A minibinder against an HPt domain-containing protein

We started with a 63-residue minibinder set against a helical face of its target, an HPt domain-containing protein. Every structure and every effect on binding here was computed, and none was measured.

Target sequence: MAEASEPTLDGQYLRRLAEVCSPDAADSFADNYGALLRQRVDRIIRTIGVGDRGKAVDAALSLQTASAMAGALRMSHLCAKLEKALVAADLTAAAGTAREIDVHLPELQGALLGRPRLVCHASPDTTPS

Starting design: MDEFVKLFERFMRKSPRKSFVEKAKKLKEEYEEAEKEGEEAARKALAEMAALVSEYAGDDDDD

Folding the sequences together gives this model.
């Protein structure tokens, strides 16, 4: 039941970030997150492939945290699952989870590209004063 | 406690990179002081914490 509630991108997290920081900070965070996604996933795959478990755990932790803050809840869950497998030295499970992350990535990238911007770019009357 | 601060603290606690942990500790302390000062200071401090998380992967060292 809890597993069925893992959306690709839950917009409420970035909206909350906009509320507690600023709309610009939230948009910038999401832009940076999306721009580094491929690089972060590639690092996970590479570190698992060469057997560097410590670096793989670090890569999974890093992506997990950024994903949770962005509202990418499925990616965050997959990264948590990966970390658990790596800590347990279950390299078969770790490789399988890394593949799940790689397969999920295009869907997340698409969701980020199509997300509504939080900085207001409405019509010219945005400052009616 | 805000969920973003909880996520930041978990990352700080679990990170194996000492340089990141030192930066994160300073930002967390600044956030705690800013919270006492007011909402504007807290907003700025939280934005710095979020920025550190978003930039972490781009500063990856093999050491």
């Amino acid at each position: 039941m809890a597993e069925a509630s893992e959306p690709t991108l839950d917009g409420q997290y970035l909206r909350r970030l906009a509320e507690v920081c600023s709309p610009d900070a939230a948009d910038s965070f999401a832009d940076n997150y999306g721009a580094l996604l491929r690089q972060r996933v590639d690092r996970i795959i590479r570190t698992i492939g060469v057997g560097d478990r410590g670096k793989a755990v670090d890569a999974a932790l890093s992506l997990q945290t950024a994903s949770a803050m962005a509202g990418a809840l499925r990616m965050s869950h997959l990264c948590a699952k990966l970390e658990k497998a790596l800590v347990a030295a279950d390299l078969t499970a770790a490789a399988g989870t890394a593949r799940e992350i790689d397969v999920h990535l295009p869907e997340l990238q698409g969701a980020l590209l199509g997300r509504p911007r939080l900085v207001c770019h409405a019509s010219p009357d945005t400052t009616p004063s | 406690m805000d969920e973003f601060v909880k996520l930041f603290e978990r990352f700080m606690r679990k990170s194996p990179r000492k340089s990141f942990v030192e930066k994160a500790k300073k930002l967390k302390e600044e956030y705690e002081e800013a919270e006492k000062e007011g909402e504007e200071a807290a907003r700025k401090a939280l934005a710095e914490m979020a920025a550190l998380v978003s930039e972490y992967a781009g500063d990856d060292d093999d050491d």

The binder presented its first and third helices. From the first, Phe4, Leu7 and Phe11 covered a stretch of the target running from Val20 past Met69 to Leu61, and Lys14 formed a salt bridge with the target's Glu83. From the third, Arg43, Leu46 and Ala47 gathered around the target's Val20 and Cys21, while Ala50, Val53 and Ser54 met its Phe29. Loop residues lay near the target's Arg40, Lys55 and Asp58. This was our first working design, and each round was made from the working design of the moment and compared with it.

Round 1. F4Q/L46M/Y56N was predicted to reduce binding sharply. The variant could not be placed reliably, so we had only the old contacts to consider. Phe4 and Leu46 had shared the target's Val20, and Tyr56 had hydrogen-bonded to its Asp58. Exchanging aromatic rings for small amides may have removed useful surface, but no single mutation could be blamed.

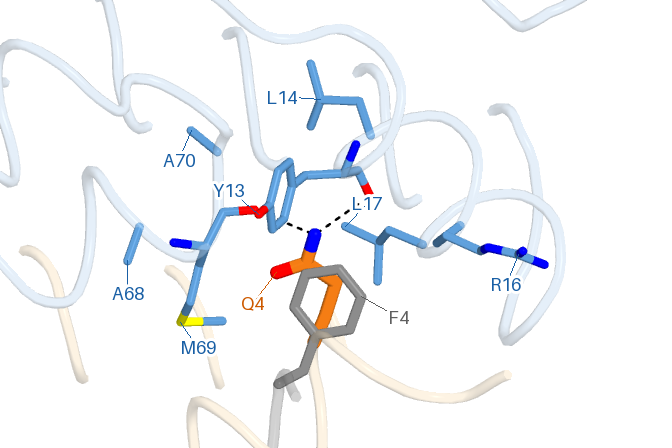
F4Q near the target's Arg16, Leu17 and Met69, with the old side chain gray, the new one orange and target residues blue. Dashes in these pictures mark polar contacts in a single prediction; some don't hold up in repeat predictions, and the text doesn't count them.

Round 2. With R43V, the modelled association was disfavored. The binder's arginine had lain along the target's Val20 and Cys21 and hydrogen-bonded to the backbone of Glu19 and Cys21. Valine kept only Val20, probably for lack of reach. The binder's Phe4 also came away from the target's Arg16, Leu17 and Val20, and a new salt bridge from its Arg10 to the target's Glu83 did not make up the difference.

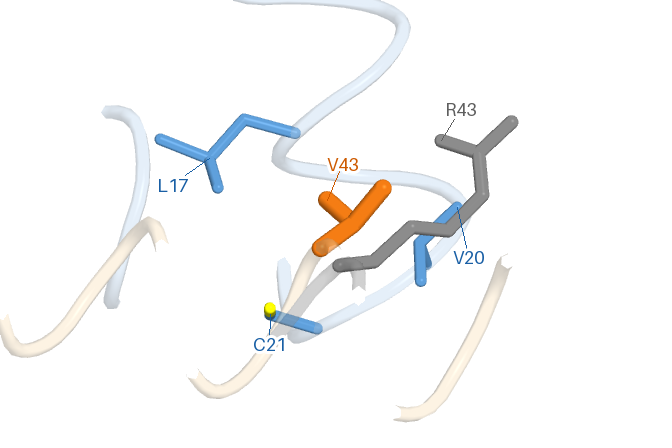
R43V beside the target's Leu17, Val20 and Cys21, with the old binder laid onto the new pose.

Round 3. For F4I, the predicted strength of binding persisted. Phenylalanine had touched the target's Arg16, Leu17, Val20 and Met69, whereas isoleucine held just Leu17 and Met69. An aromatic ring was apparently dispensable here, and we kept the working design.

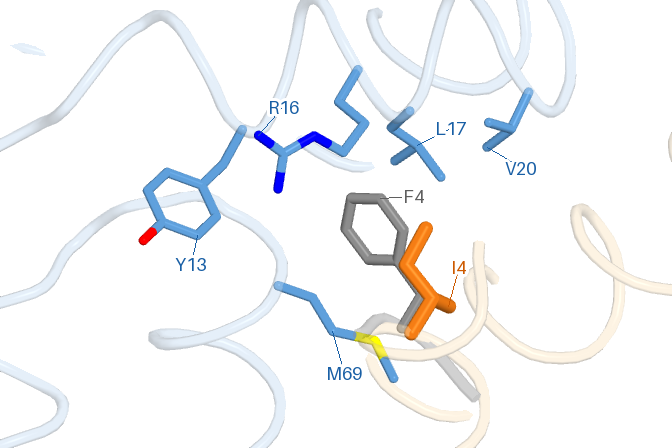
F4I among the target's Arg16, Leu17, Val20 and Met69.

Round 4. F4W destabilized the computed complex. Of phenylalanine's partners on the target, tryptophan retained only Met69. Set beside isoleucine, this suggested that Leu17 was the contact worth keeping, and that the larger ring could not settle against it.

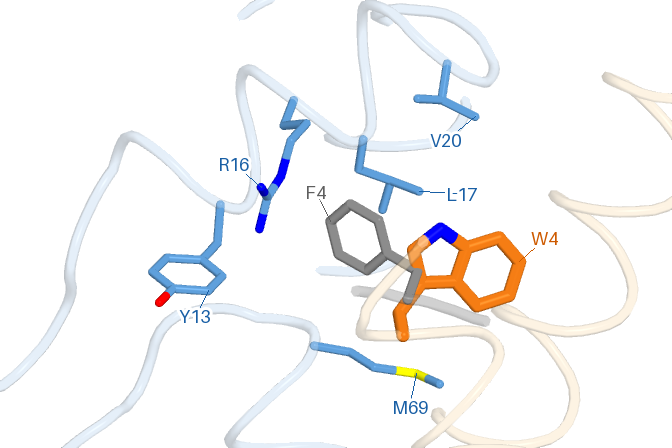
F4W among the target's Arg16, Leu17, Val20 and Met69.

Round 5. V53H greatly reduced predicted binding and left the pose uncertain. Valine had nestled among the target's Phe29, Thr65, Ala66 and Met69, with a backbone hydrogen bond to Arg40. A larger, polar ring was probably a poor match for that close, mostly nonpolar space.

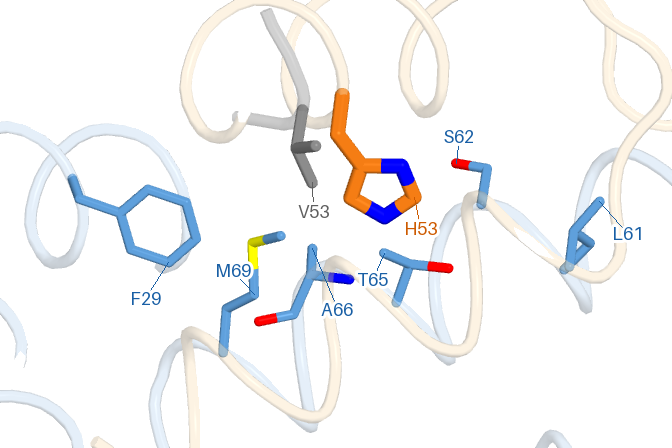
V53H by the target's Phe29, Thr65, Ala66 and Met69, with the variant laid onto the earlier design's pose.

Round 6. For E3A/S15E/D62S, the modelled association was strongly disfavored, and no dependable pose emerged. Glu3 had only grazed the target's Tyr13, and Ser15 its Asp58 and Leu61, while Asp62 had made a backbone hydrogen bond with its Lys55. The new Glu15 might have repelled the target's Asp58, but such light contacts left the size of the loss unexplained.

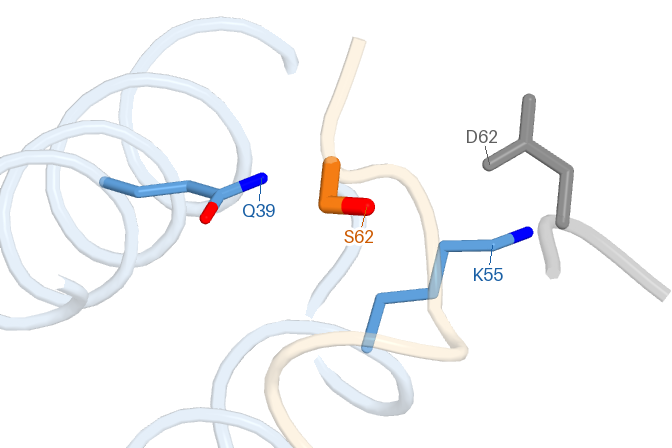
D62S near the target's Gln39 and Lys55, with the variant laid onto the earlier design's pose.

Round 7. With F8L, the predicted strength of binding shrank markedly. Both side chains merely brushed the target's Met69, so the contacts offered no explanation. Phe8 may have been supporting the binder's own fold.

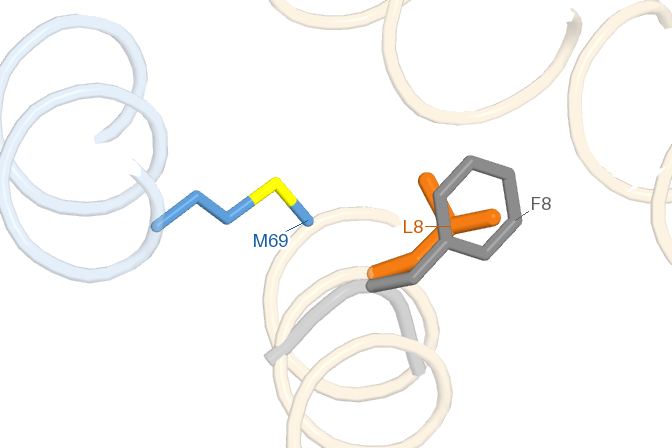
F8L next to the target's Met69.

Round 8. E3K/F8G/L46F severely destabilized the computed complex, which had no well-defined arrangement. Glu3 and Phe8 had been marginal at the interface, while Leu46 had rested on the target's Val20 and Cys21. Replacing Phe8 had already been costly by itself, and glycine tends to weaken helices, though the other mutations could also have contributed.

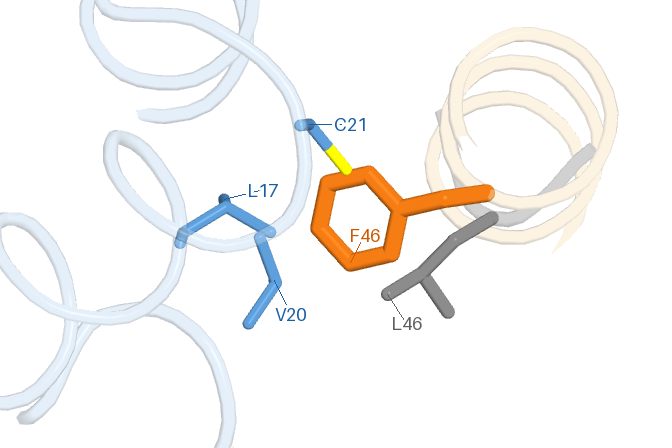
L46F by the target's Leu17, Val20 and Cys21, with the variant laid onto the earlier design's pose.

Round 9. R43Q/L46W/S54M was predicted to reduce binding. Gln43 kept the target's Val20 but lost Cys21 and the backbone hydrogen bonds. Trp46 traded Cys21 for Leu17 and Met69, and Met54 added Asn32 to its contact with Phe29. The binder shifted, bringing its Leu7 to the target's Gln64 and its Arg10 to Leu61 and Glu83, while its Phe4 left Arg16, Leu17 and Val20. The new contacts seemed to come at the expense of better ones.

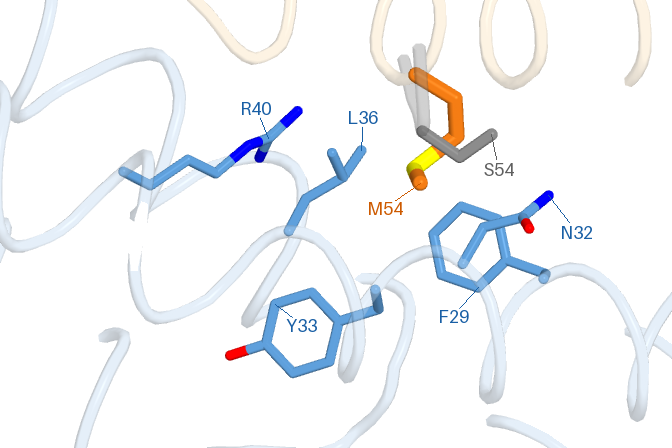
S54M near the target's Phe29, Asn32 and Arg40.

Round 10. For F4M/K14F/P16R, the modelled association was heavily disfavored, with no trustworthy placement. Phe4 had covered the target's patch around Leu17, Lys14 had paired with its Glu83, and Pro16 had leaned on its Asp58. Phenylalanine cannot form that salt bridge, and removing proline may have loosened the loop, but these effects could not be separated.

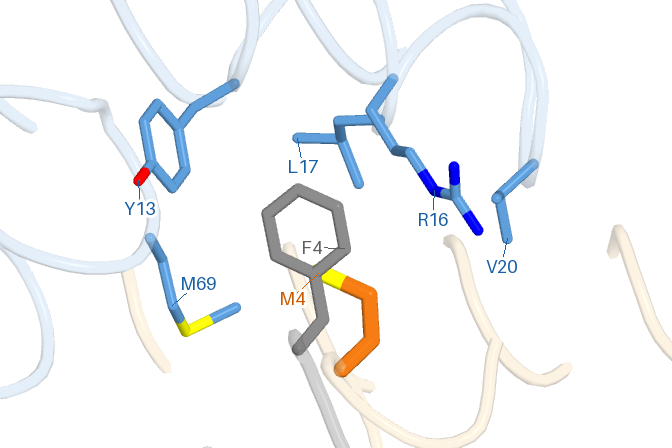
F4M among the target's Arg16, Leu17, Val20 and Met69.

Round 11. With L46H/A50G/Y56L, the predicted strength of binding fell steeply, and the pose was unresolved. The original residues had met the target at Val20 and Cys21, at Phe29, and at Asp58 and Ser62, respectively. Histidine brought polarity to a greasy spot, glycine removed a methyl group, and leucine lacked tyrosine's hydroxyl. Any of these might have mattered.

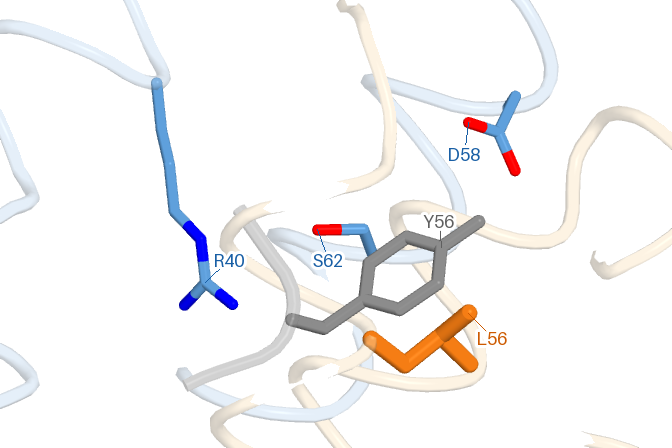
Y56L near the target's Arg40, Asp58 and Ser62, with the variant laid onto the earlier design's pose.

Round 12. R17K/A47W/V53W greatly destabilized the computed complex and gave no reliable pose. The binder's Arg17 had lain against the target's Asp58, Ala47 against Cys21, and Val53 in the hollow by Phe29. Lysine preserved the charge, so crowding by the tryptophans seemed the likelier cause, in keeping with histidine at position 53.

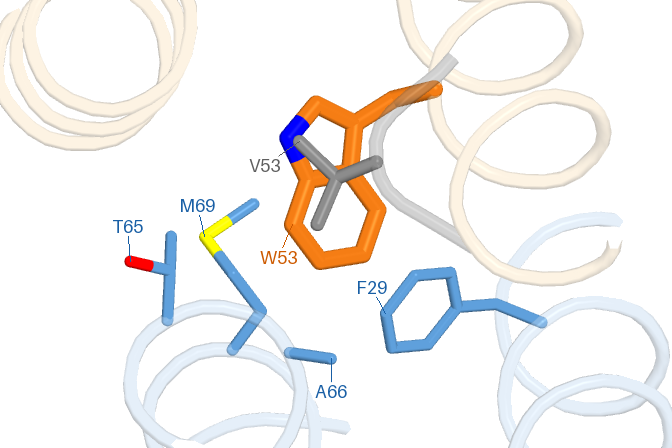
V53W among the target's Phe29, Thr65, Ala66 and Met69.

Round 13. A57L reduced predicted binding. Alanine had touched the target's Arg40. Leucine added a backbone hydrogen bond there and reached Tyr33, Leu36, Ser62, Leu63 and Ala66. Meanwhile, the binder's Phe11 lost the target's Ser62, its Ala50 lost Phe29, and its Val53 lost the hydrogen bond to Arg40. Burying the leucine may have pried its neighbors out of place.

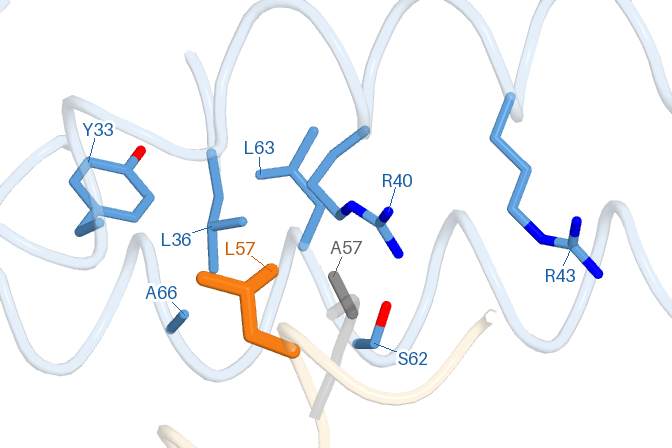
A57L near the target's Tyr33, Leu36, Arg40 and Ser62.

Round 14. For A50V, the modelled association was favored. Alanine had reached only the target's Phe29, and valine touched Leu17 and Met69 as well. The extra methyl groups apparently filled a nonpolar gap without disturbing the surrounding contacts. This variant became the working design.

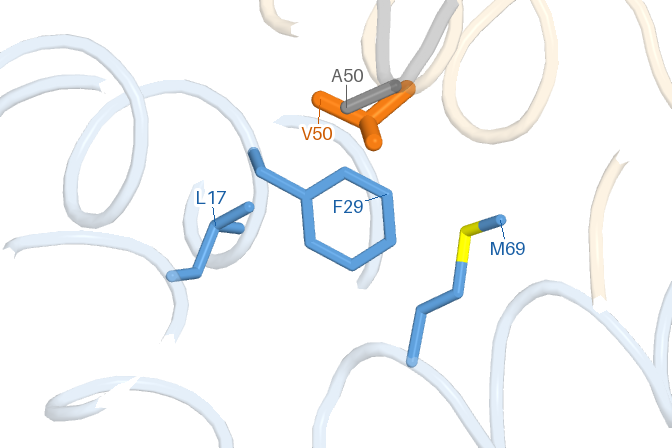
A50V between the target's Leu17, Phe29 and Met69.

Round 15. With L7R/R43S/V50F, the predicted strength of binding dropped sharply. Arg7 kept the target's Ala68 but lost Met69. Ser43 touched Cys21 and hydrogen-bonded to the backbone of Val20, without arginine's nonpolar contact with that residue. Phe50 found only the partners valine already had. The binder's Phe4 and Leu46 both left the target's Val20, and Phe4 left Leu17 too, so the mutations together seemed to have opened this end of the interface.

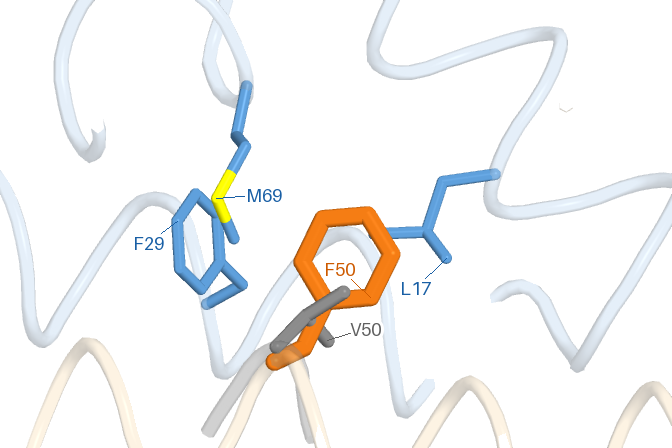
V50F between the target's Leu17, Phe29 and Met69.

Round 16. F11Q/K14R/R43K stabilized the computed complex. Gln11 held the target's Leu61 and Thr65 but gave up Ser62, and Arg14 preserved both the Leu61 contact and the salt bridge to Glu83. Lys43 lost the backbone hydrogen bonds yet still lay along Val20 and Cys21, suggesting that reach counted for more than those bonds. The binder's Ser54 also gained a backbone hydrogen bond to the target's Arg40. No mutation could be credited alone, and we carried all three into the working design.

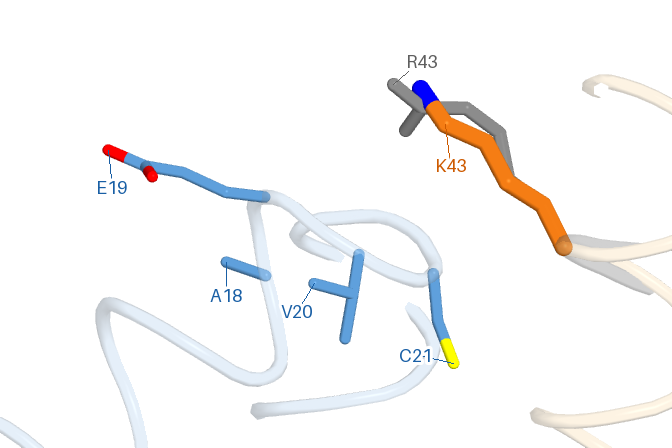
R43K beside the target's Glu19, Val20 and Cys21.

Round 17. S54A did essentially nothing to predicted binding. Alanine kept the contact with the target's Phe29 and the backbone bond to Arg40, losing only serine's hydrogen bond to Asn32. That bond was evidently worth little, perhaps because water could replace it. Ser54 stayed.

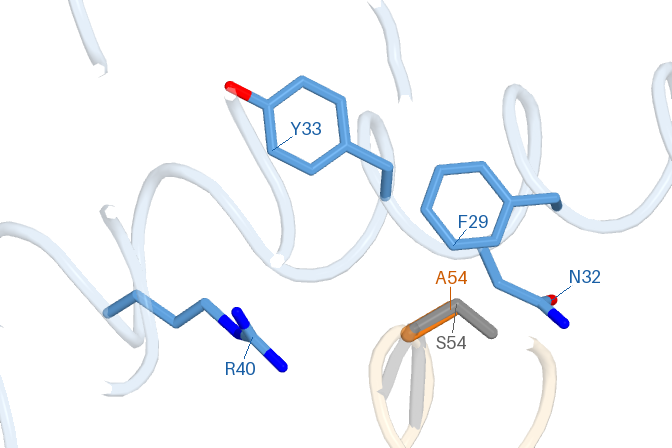
S54A near the target's Phe29, Asn32 and Arg40.

Round 18. For L7M, the modelled association was on par with the working design. Methionine retained the target's Ala68 and Met69 and extended to Tyr13, while the binder's Ser54 lost its backbone bond to the target's Arg40. The gain and loss may have cancelled, and we kept Leu7.

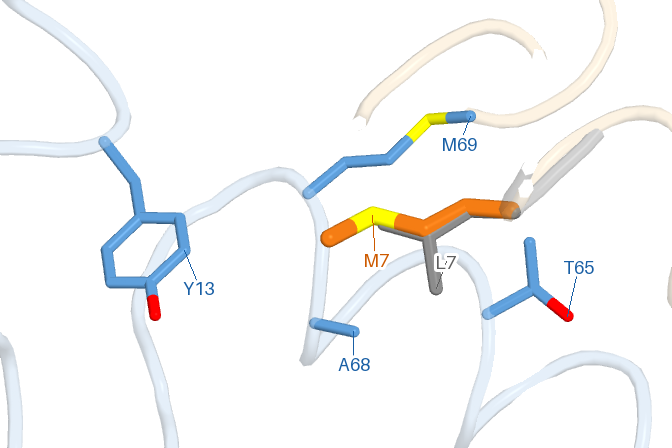
L7M by the target's Tyr13, Ala68 and Met69.

Round 19. With R17E/E55N/A57K, the predicted strength of binding grew. The binder's Arg17 had paired with the target's Asp58 but sat near its like-charged Arg43. Glu17 paired with the target's Lys55 instead, although it now lay close to the negative Asp58. Asn55 hydrogen-bonded to the target's Asn32, which glutamate had only skimmed, and Lys57, like alanine by this stage, made just glancing contact. The binder's Gln11, Tyr56 and Asp60 picked up the target's Ser62, Asp58 and Arg43, respectively, while its Gly58 lost a backbone bond to that arginine. The polar edge seemed better matched overall, though no mutation was tested alone. All three entered the working design.

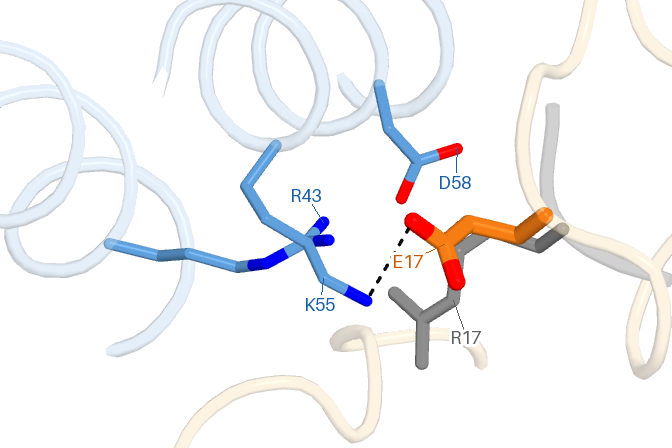
R17E near the target's Arg43, Lys55 and Asp58.

That working design, carrying F11Q/K14R/R17E/R43K/A50V/E55N/A57K, was the best overall. It was predicted to bind far better than the start, and its interface was modelled with confidence.

Final design: MDEFVKLFERQMRRSPEKSFVEKAKKLKEEYEEAEKEGEEAAKKALAEMVALVSNYKGDDDDD

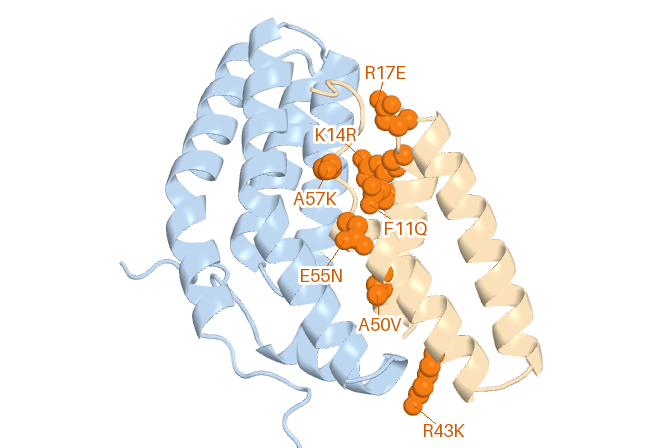
The final complex, with the target pale blue, the binder pale orange and side chains that differ from the start as orange spheres.

So what did this target want? The predictions favored a snug nonpolar center over its Leu17, Phe29 and Met69. That meant valine at binder positions 50 and 53, with A50V the only gain traced to a single mutation. Around them, the binder did best with phenylalanine or isoleucine at 4, leucine or methionine at 7, and Phe8 left in place. Leu46 and Ala47 covered the target's Val20 and Cys21, together with a long lysine or arginine at binder position 43.

At the rim, the predictions favored polar partners: a basic residue at binder position 14 for the target's Glu83, Tyr56 for its Asp58, and small serine or alanine at 54 beside its Phe29. Gln11, Glu17 facing the target's Lys55, and Asn55 facing its Asn32 were supported only as parts of combinations, and the binder's acidic tail paired with the target's Arg43 and Arg46.

The predictions argued against tryptophan at binder position 4, bulky rings at 53, a short valine at 43 and leucine at 57. Added contacts tended to be a poor bargain when they displaced existing ones, above all around the target's Leu17 and Phe29.